User: The target is a four helix bundle protein from an unclassified Gemmatimonas: MPTHRDLKVWQRSHDLAARIHDVTRGNPAATAPDLVSQIRRSAQSIPANIAEGRGLRTNPQFRRHLDIALGSAAETDAHLSVCLDRDLLSAKLVLDLRDELSTIQRMLVALKGSLPQR

The starting nanobody is: EVQLVESGGRLVRTGGSLRLSCAASGLTDGNYIMSWFRQAPGKEREVVADILSSSDFTWHADFVKGRFTISRDNAKNTVYLQMNSLKPEDTAVYYCARSSIYRPSRPKHWGQGTQVTVSS

Folding the sequences together gives this model.
């Protein structure tokens, strides 16, 4: 049975979570530790839910996890806006991260729509 | 330690309404999911609804969409399940549960459950 590692959306969301962790080191973590903790957790929730849902027995269970991943993506997007508003990350960096997040969101919607009803 | 206590379950007529409450204590800050599950006699426990701790995101199972609504009051550390248009097949013990946002299918904390019985 194929694993979550075979899914392009998992690969992209995994890399996005790692990138968010990297760019929030240093000054953002020192200046706004609670916000940094929140964005890291919400970003990591995306690939975690794809992986958890892929391992479940039914498509409705997988769709539930894909919906949670979409909710976590929306949360991550909101945290990126706060990072921009507080000058914790550059506008260019925030734009790049939000573009990738938007791509991931579209891929999650497409994956969810492609699943059989059962 | 986290403790979850459900209340509000009772006998109601078909078509009736009921609101369940889940009071939480011992919560730590963080991103988590609060959920309602139910278990009817002889059936496996099934998820009814989810709400994320740090956003307005909610999810409802298809079999309750349009009839049940999960919500929360963060000031009271309480999660609710508003149940409308109740049917006999909604008869079950309803459980409140708390999961990390990473593993919603494996809650770490469960309440004791509250019995909902819907008469025909």
């Amino acid at each position: 049975m194929p694993t979550h590692r075979d899914l392009k959306v998992w690969q992209r969301s995994h890399d996005l979570a790692a990138r968010i962790h990297d760019v929030t080191r240093g000054n953002p973590a020192a200046t706004a530790p609670d916000l940094v903790s929140q964005i890291r957790r919400s970003a990591q929730s995306i690939p975690a839910n794809i992986a958890e849902g892929r391992g479940l027995r039914t498509n409705p269970q997988f769709r539930r996890h894909l919906d949670i991943a979409l909710g976590s993506a929306a949360e991550t997007d909101a945290h990126l806006s706060v990072c921009l508003d507080r000058d914790l990350l550059s506008a260019k960096l925030v734009l790049d991260l939000r573009d990738e997040l938007s791509t991931i969101q579209r891929m999650l919607v497409a994956l969810k729509g492609s699943l059989p009803q059962r | 330690e986290v403790q979850l206590v459900e209340s509000g379950g009772r006998l109601v007529r078909t078509g009736g309404s009921l609101r369940l409450s889940c009071a939480a204590s011992g919560l730590t800050d963080g991103n988590y999911i609060m959920s309602w599950f139910r278990q009817a006699p002889g059936k496996e426990r099934e998820v009814v609804a989810d709400i994320l701790s740090s956003s307005d995101f909610t999810w409802h199972a298809d079999f309750v969409k349009g009839r049940f609504t999960i919500s929360r009051d963060n000031a009271k550390n309480t999660v609710y399940l508003q149940m409308n248009s109740l049917k006999p097949e909604d008869t079950a013990v309803y459980y409140c549960a708390r999961s990390s946002i990473y593993r919603p299918s494996r809650p770490k904390h469960w309440g004791q459950g509250t019995q909902v019985t819907v008469s025909s």

Where do they meet?

Reply: On a helical face of the target. The binder's CDR3 lies against target R41, S45, N49 and E52, while its CDR2 and nearby framework cover target R64, D67, I68 and G71. Both CDR1 and CDR2 hydrogen-bond to target E75. All structures and effects discussed here are a model's predictions, plausible but untested by experiment.

User: Taking the best design so far as the parent at each step, what does R106->G in CDR3 do?

Reply: Predicted binding is far weaker. Binder R106 only grazes target E52, yet with glycine the nanobody has no reliable placement. So slight a contact doesn't explain the loss; glycine may make the loop too flexible.

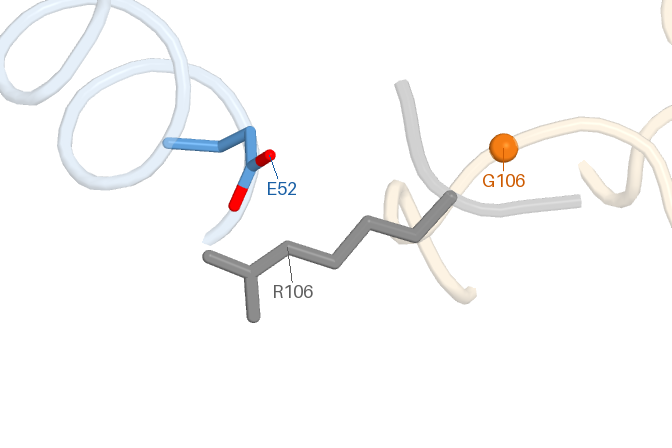
R106->G beside target E52, with the old side chain in gray, the new in orange and target residues in blue. Each close-up shows one of several predicted models, with close polar atoms joined by dashes; the text counts only contacts that most of the models share.

User: And N31->K/W59->Y, in CDR1 and CDR2?

Reply: The pair is predicted to be damaging, and the binding position becomes uncertain. In the parent, N31 rests on target R41 and hydrogen-bonds to E75, while binder W59 lies against target R64 and D67, hydrogen-bonding to the latter. Neither mutation can be blamed alone.

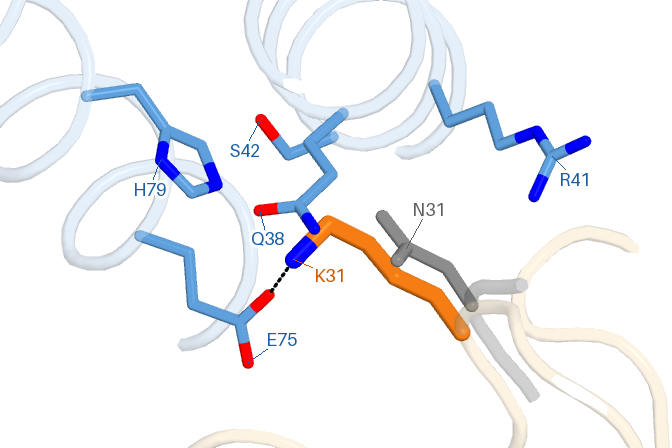
N31->K near target R41, S42 and E75.

User: What about S55->N in CDR2?

Reply: This is expected to be a much weaker binder. The serine just brushes target E75, and the variant finds no convincing fit. Room may be short for the larger amide, though the contacts don't establish that.

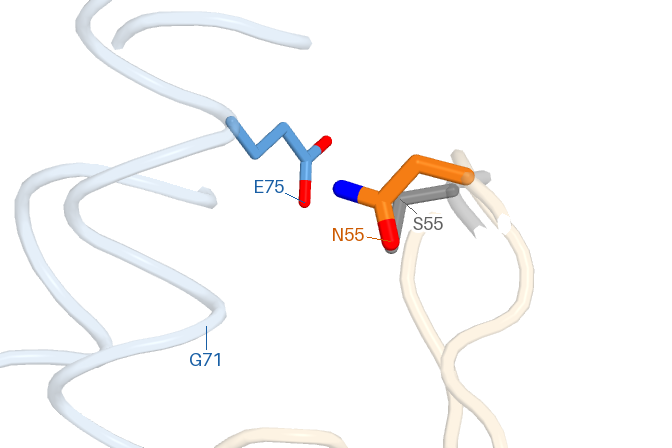
S55->N with target G71 and E75.

User: How does the framework mutation D50->H fare?

Reply: It is predicted to be severely damaging. Binder D50 forms a salt bridge with target R64. Histidine lacks the negative charge, which probably explains why no dependable complex emerges.

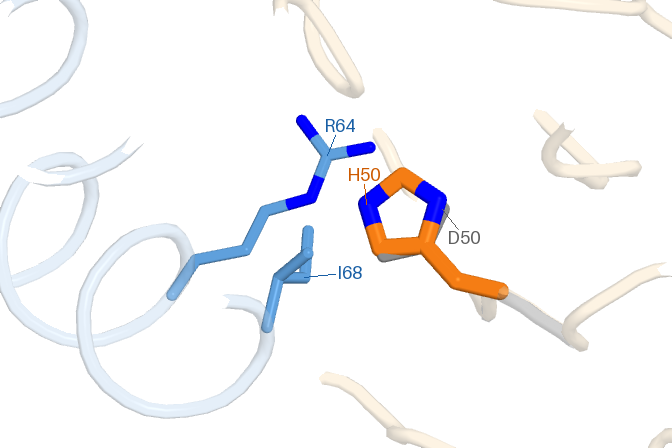
D50->H, laid onto the parent's pose, with target R64 and I68.

User: What happens with N31->T?

Reply: Predicted binding is much weaker. Asparagine meets target R41 and E75, whereas the threonine variant cannot be placed with confidence. Branching next to the backbone may suit this CDR1 position poorly.

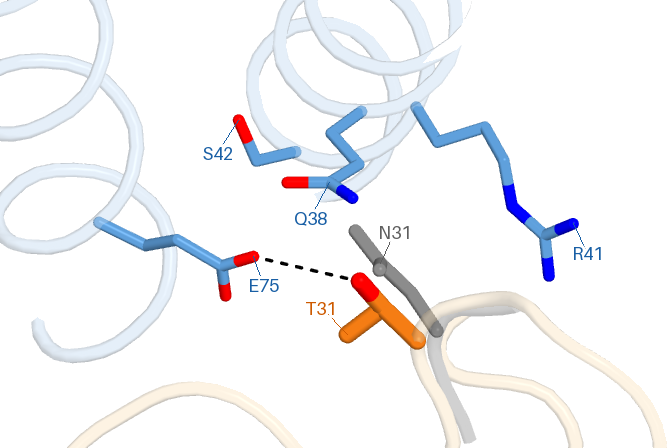
N31->T among target Q38, R41, S42 and E75.

User: And Y102->F in CDR3?

Reply: Predicted binding is stronger, and this becomes the parent. The ring still lies on target R41, Q44 and S45, though its contact with A48 drops away, and binder S55 gains a hydrogen bond to target E75. This patch seems to need the ring without its polar hydroxyl.

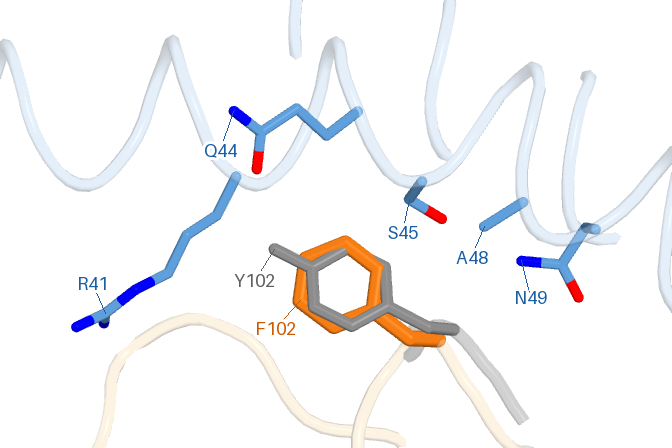
Y102->F with target R41, Q44, S45 and A48.

User: Next door, what does I101->H do?

Reply: It is predicted to be highly damaging. Isoleucine leans on target R41 and S45, while its backbone hydrogen-bonds to S45 and N49. With histidine no clear binding mode appears, perhaps because a rigid ring fits this space badly.

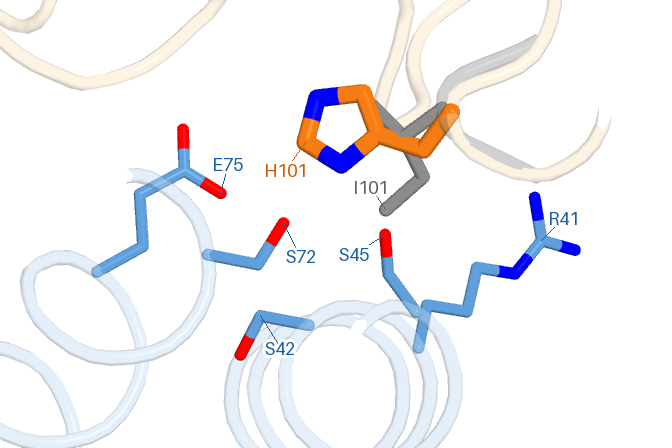
I101->H amid target R41, S42, S45, S72 and E75.

User: How about F57->V in CDR2?

Reply: A far weaker binder is expected. Phenylalanine covers target D67, I68 and G71, where glycine's lack of a side chain lets a ring approach the helix. Valine is probably too short to fill that space, and the variant's placement is unresolved.

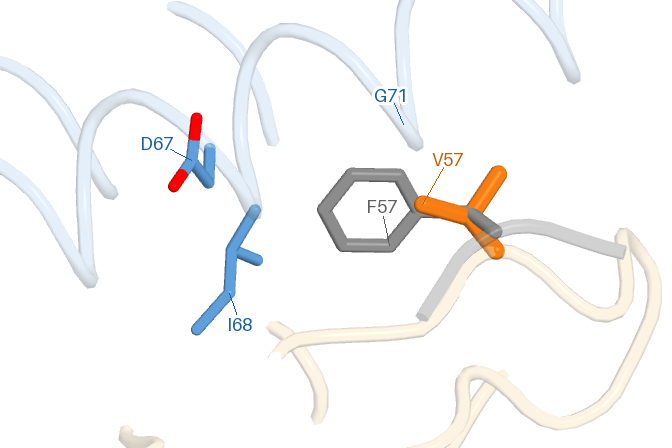
F57->V opposite target D67, I68 and G71.

User: What does I101->R do?

Reply: Predicted binding is far stronger, so the parent now carries R101 and F102. Arginine keeps the backbone hydrogen bond to target N49, lies along S42 and S45, hydrogen-bonds to S45 and S72, and forms a salt bridge with E75. Its long, flexible, charged side chain apparently reaches partners that isoleucine and histidine cannot.

Elsewhere, binder R103 and S105 settle against target E52 and L56, respectively. Hydrogen bonds from binder S55 to target E75 and from the binder's P104 backbone to target R64 are lost.

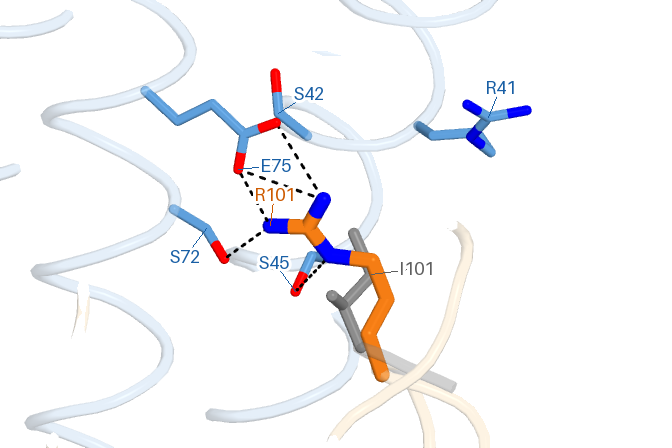
I101->R amid target R41, S42, S45, S72 and E75.

User: Back in CDR1, what about N31->S?

Reply: It is predicted to be tolerated, with no real gain, so the parent stays. By this step N31 rests on target R41 but no longer bonds to E75, so there may be little to lose when serine merely skims R41.

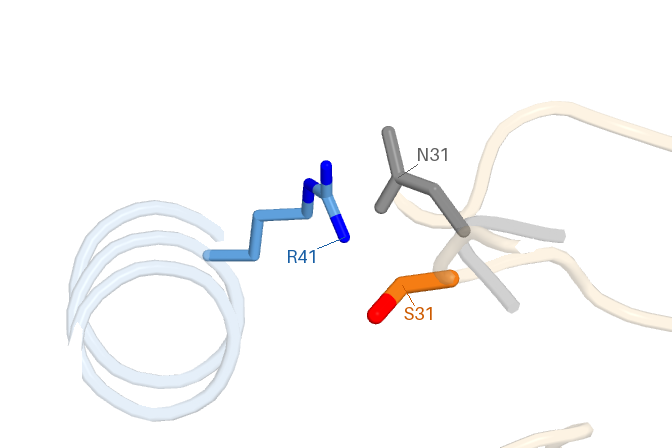
N31->S beside target R41.

User: And R106->K?

Reply: Predicted binding is about the same, and the parent keeps arginine. Lysine gives up the faint touch on target E52 and finds no lasting partner. That suggests the earlier glycine result reflects loop shape more than a lost contact.

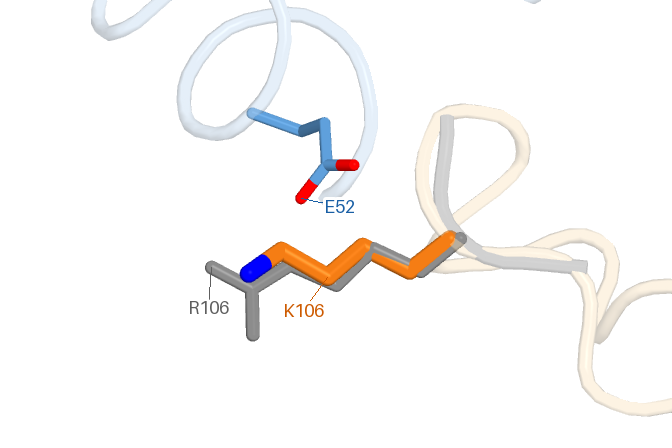
R106->K beside target E52.

User: What comes of S54->G in CDR2?

Reply: This is expected to be a weaker binder. Serine hydrogen-bonds to target E75, which glycine hardly reaches, and binder S55 also loses its contact there. The missing hydroxyl is the likely cause.

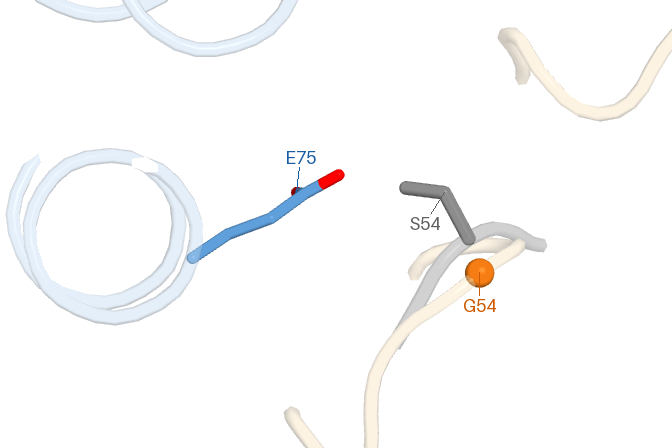
S54->G next to target E75.

User: How does P104->S in CDR3 turn out?

Reply: Predicted binding is far weaker. Proline nestles against target N49, H65 and I68. Serine instead hydrogen-bonds to N49 and H65, and binder R103 comes off target E52. The new bonds apparently cannot replace proline's nonpolar packing and its restraint on the loop.

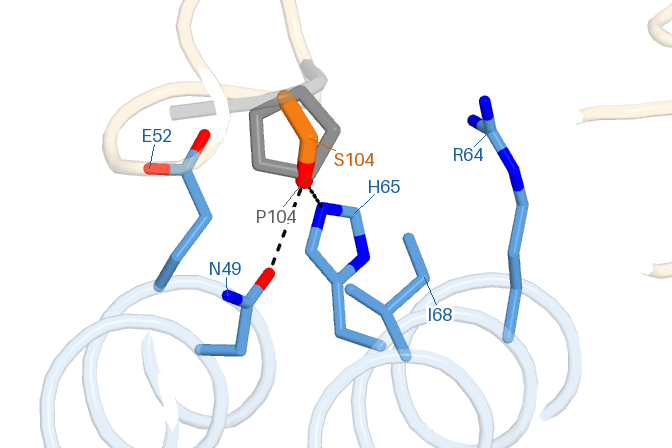
P104->S with target N49, E52, H65 and I68.

User: What about S54->Y?

Reply: The mutation is predicted to be damaging. The hydrogen bond to target E75 gives way to a glancing contact. Tyrosine has a hydroxyl too, but presumably holds it too far from the backbone.

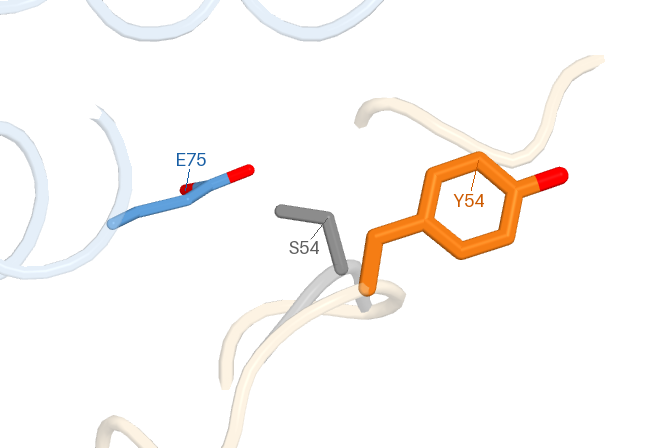
S54->Y next to target E75.

User: And I33->V in CDR1?

Reply: Predicted binding is weaker. Isoleucine presses on target I68, while valine, one carbon shorter, makes no consistent contact. Binder S55 also slips from target E75. This hydrophobic contact seems to need the extra reach.

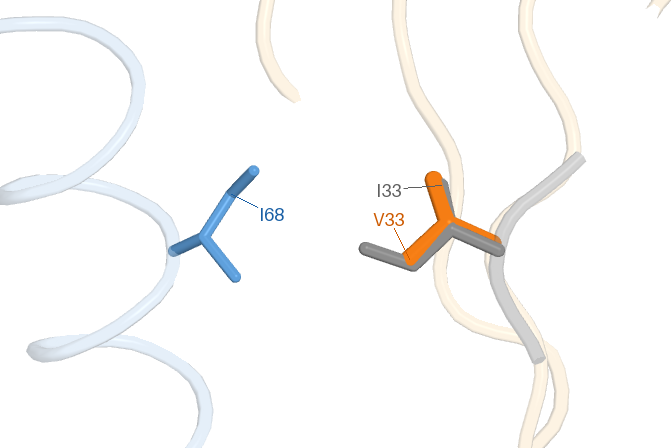
I33->V facing target I68.

User: What does F102->I do?

Reply: It is expected to give a much weaker binder. In this parent the ring spans target R41, Q44, S45 and A48, but isoleucine holds only S45 and A48. Binder R103 and S105 also lose their packing against target E52 and L56, so a broad ring may help seat the rest of CDR3.

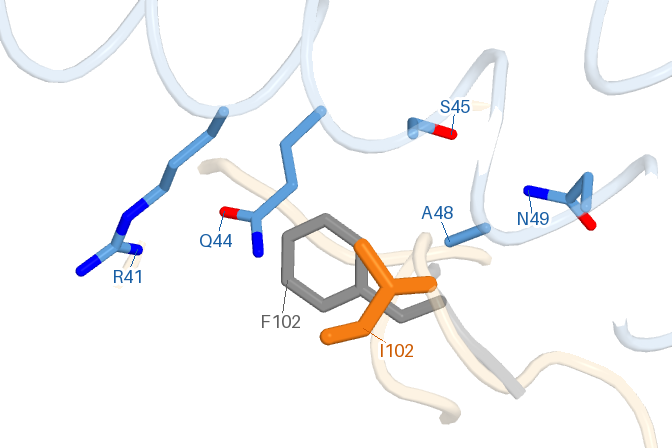
F102->I with target R41, Q44, S45 and A48.

User: And N31->S/L52->M, in CDR1 and CDR2?

Reply: Together they are predicted to be advantageous, and both are kept. Serine again loosens the contact with target R41. Binder L52 only brushes target E75, whereas methionine lightly touches I68, S72 and E75. Since N31->S alone changes little in the same parent, the gain probably comes from methionine, by itself or in combination. Its flexible chain may follow the surface better, although such faint contacts explain little.

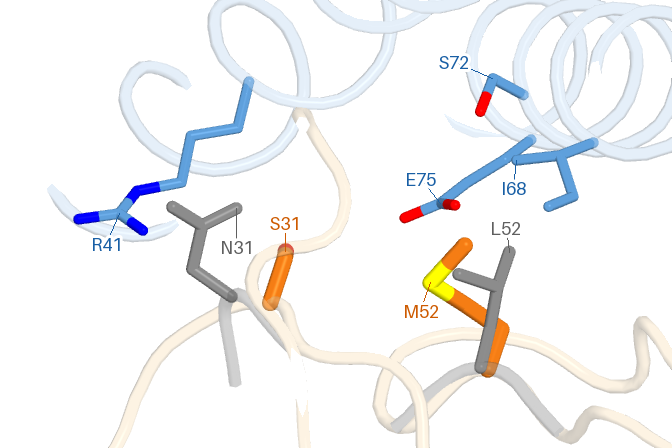
N31->S/L52->M with target R41, I68, S72 and E75.

User: Which design is best overall?

Reply: The one carrying N31->S/L52->M/I101->R/Y102->F. Its interface is modelled with confidence, and its predicted binding is far stronger than the starting nanobody's: EVQLVESGGRLVRTGGSLRLSCAASGLTDGSYIMSWFRQAPGKEREVVADIMSSSDFTWHADFVKGRFTISRDNAKNTVYLQMNSLKPEDTAVYYCARSSRFRPSRPKHWGQGTQVTVSS

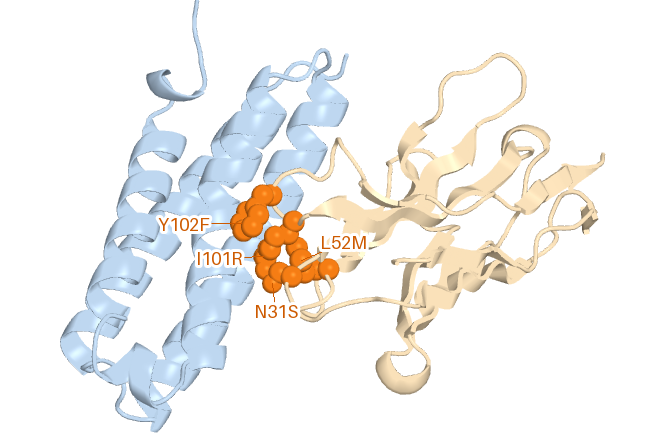
The whole final complex, with the target in pale blue, the binder in pale orange and side chains that differ from the start as orange spheres.

User: What does this target want from a binder?

Reply: In CDR3, the predictions favor arginine at 101 to reach target S72 and E75, phenylalanine at 102 along the target helix from R41 to A48, and proline at 104 against target N49, H65 and I68. Binder R103 and S105 extend the interface to target E52 and L56.

Elsewhere they favor an acidic side chain at binder 50 for target R64, an aromatic ring at binder 57 over target G71, and isoleucine at binder 33 against target I68. Small serines at binder 54 and 55 suit target E75, and methionine appears useful at binder 52. Binder V47 and W59 also cover target R64, though neither is tested alone.

The predictions argue against shrinking the hydrophobic side chains, swapping proline's packing for hydrogen bonds, or placing histidine at binder 50 or 101. Even the binder's edge positions need care: serine at 31 and lysine at 106 are tolerated in a later parent, but threonine and glycine, respectively, are predicted to be severely damaging in the starting design.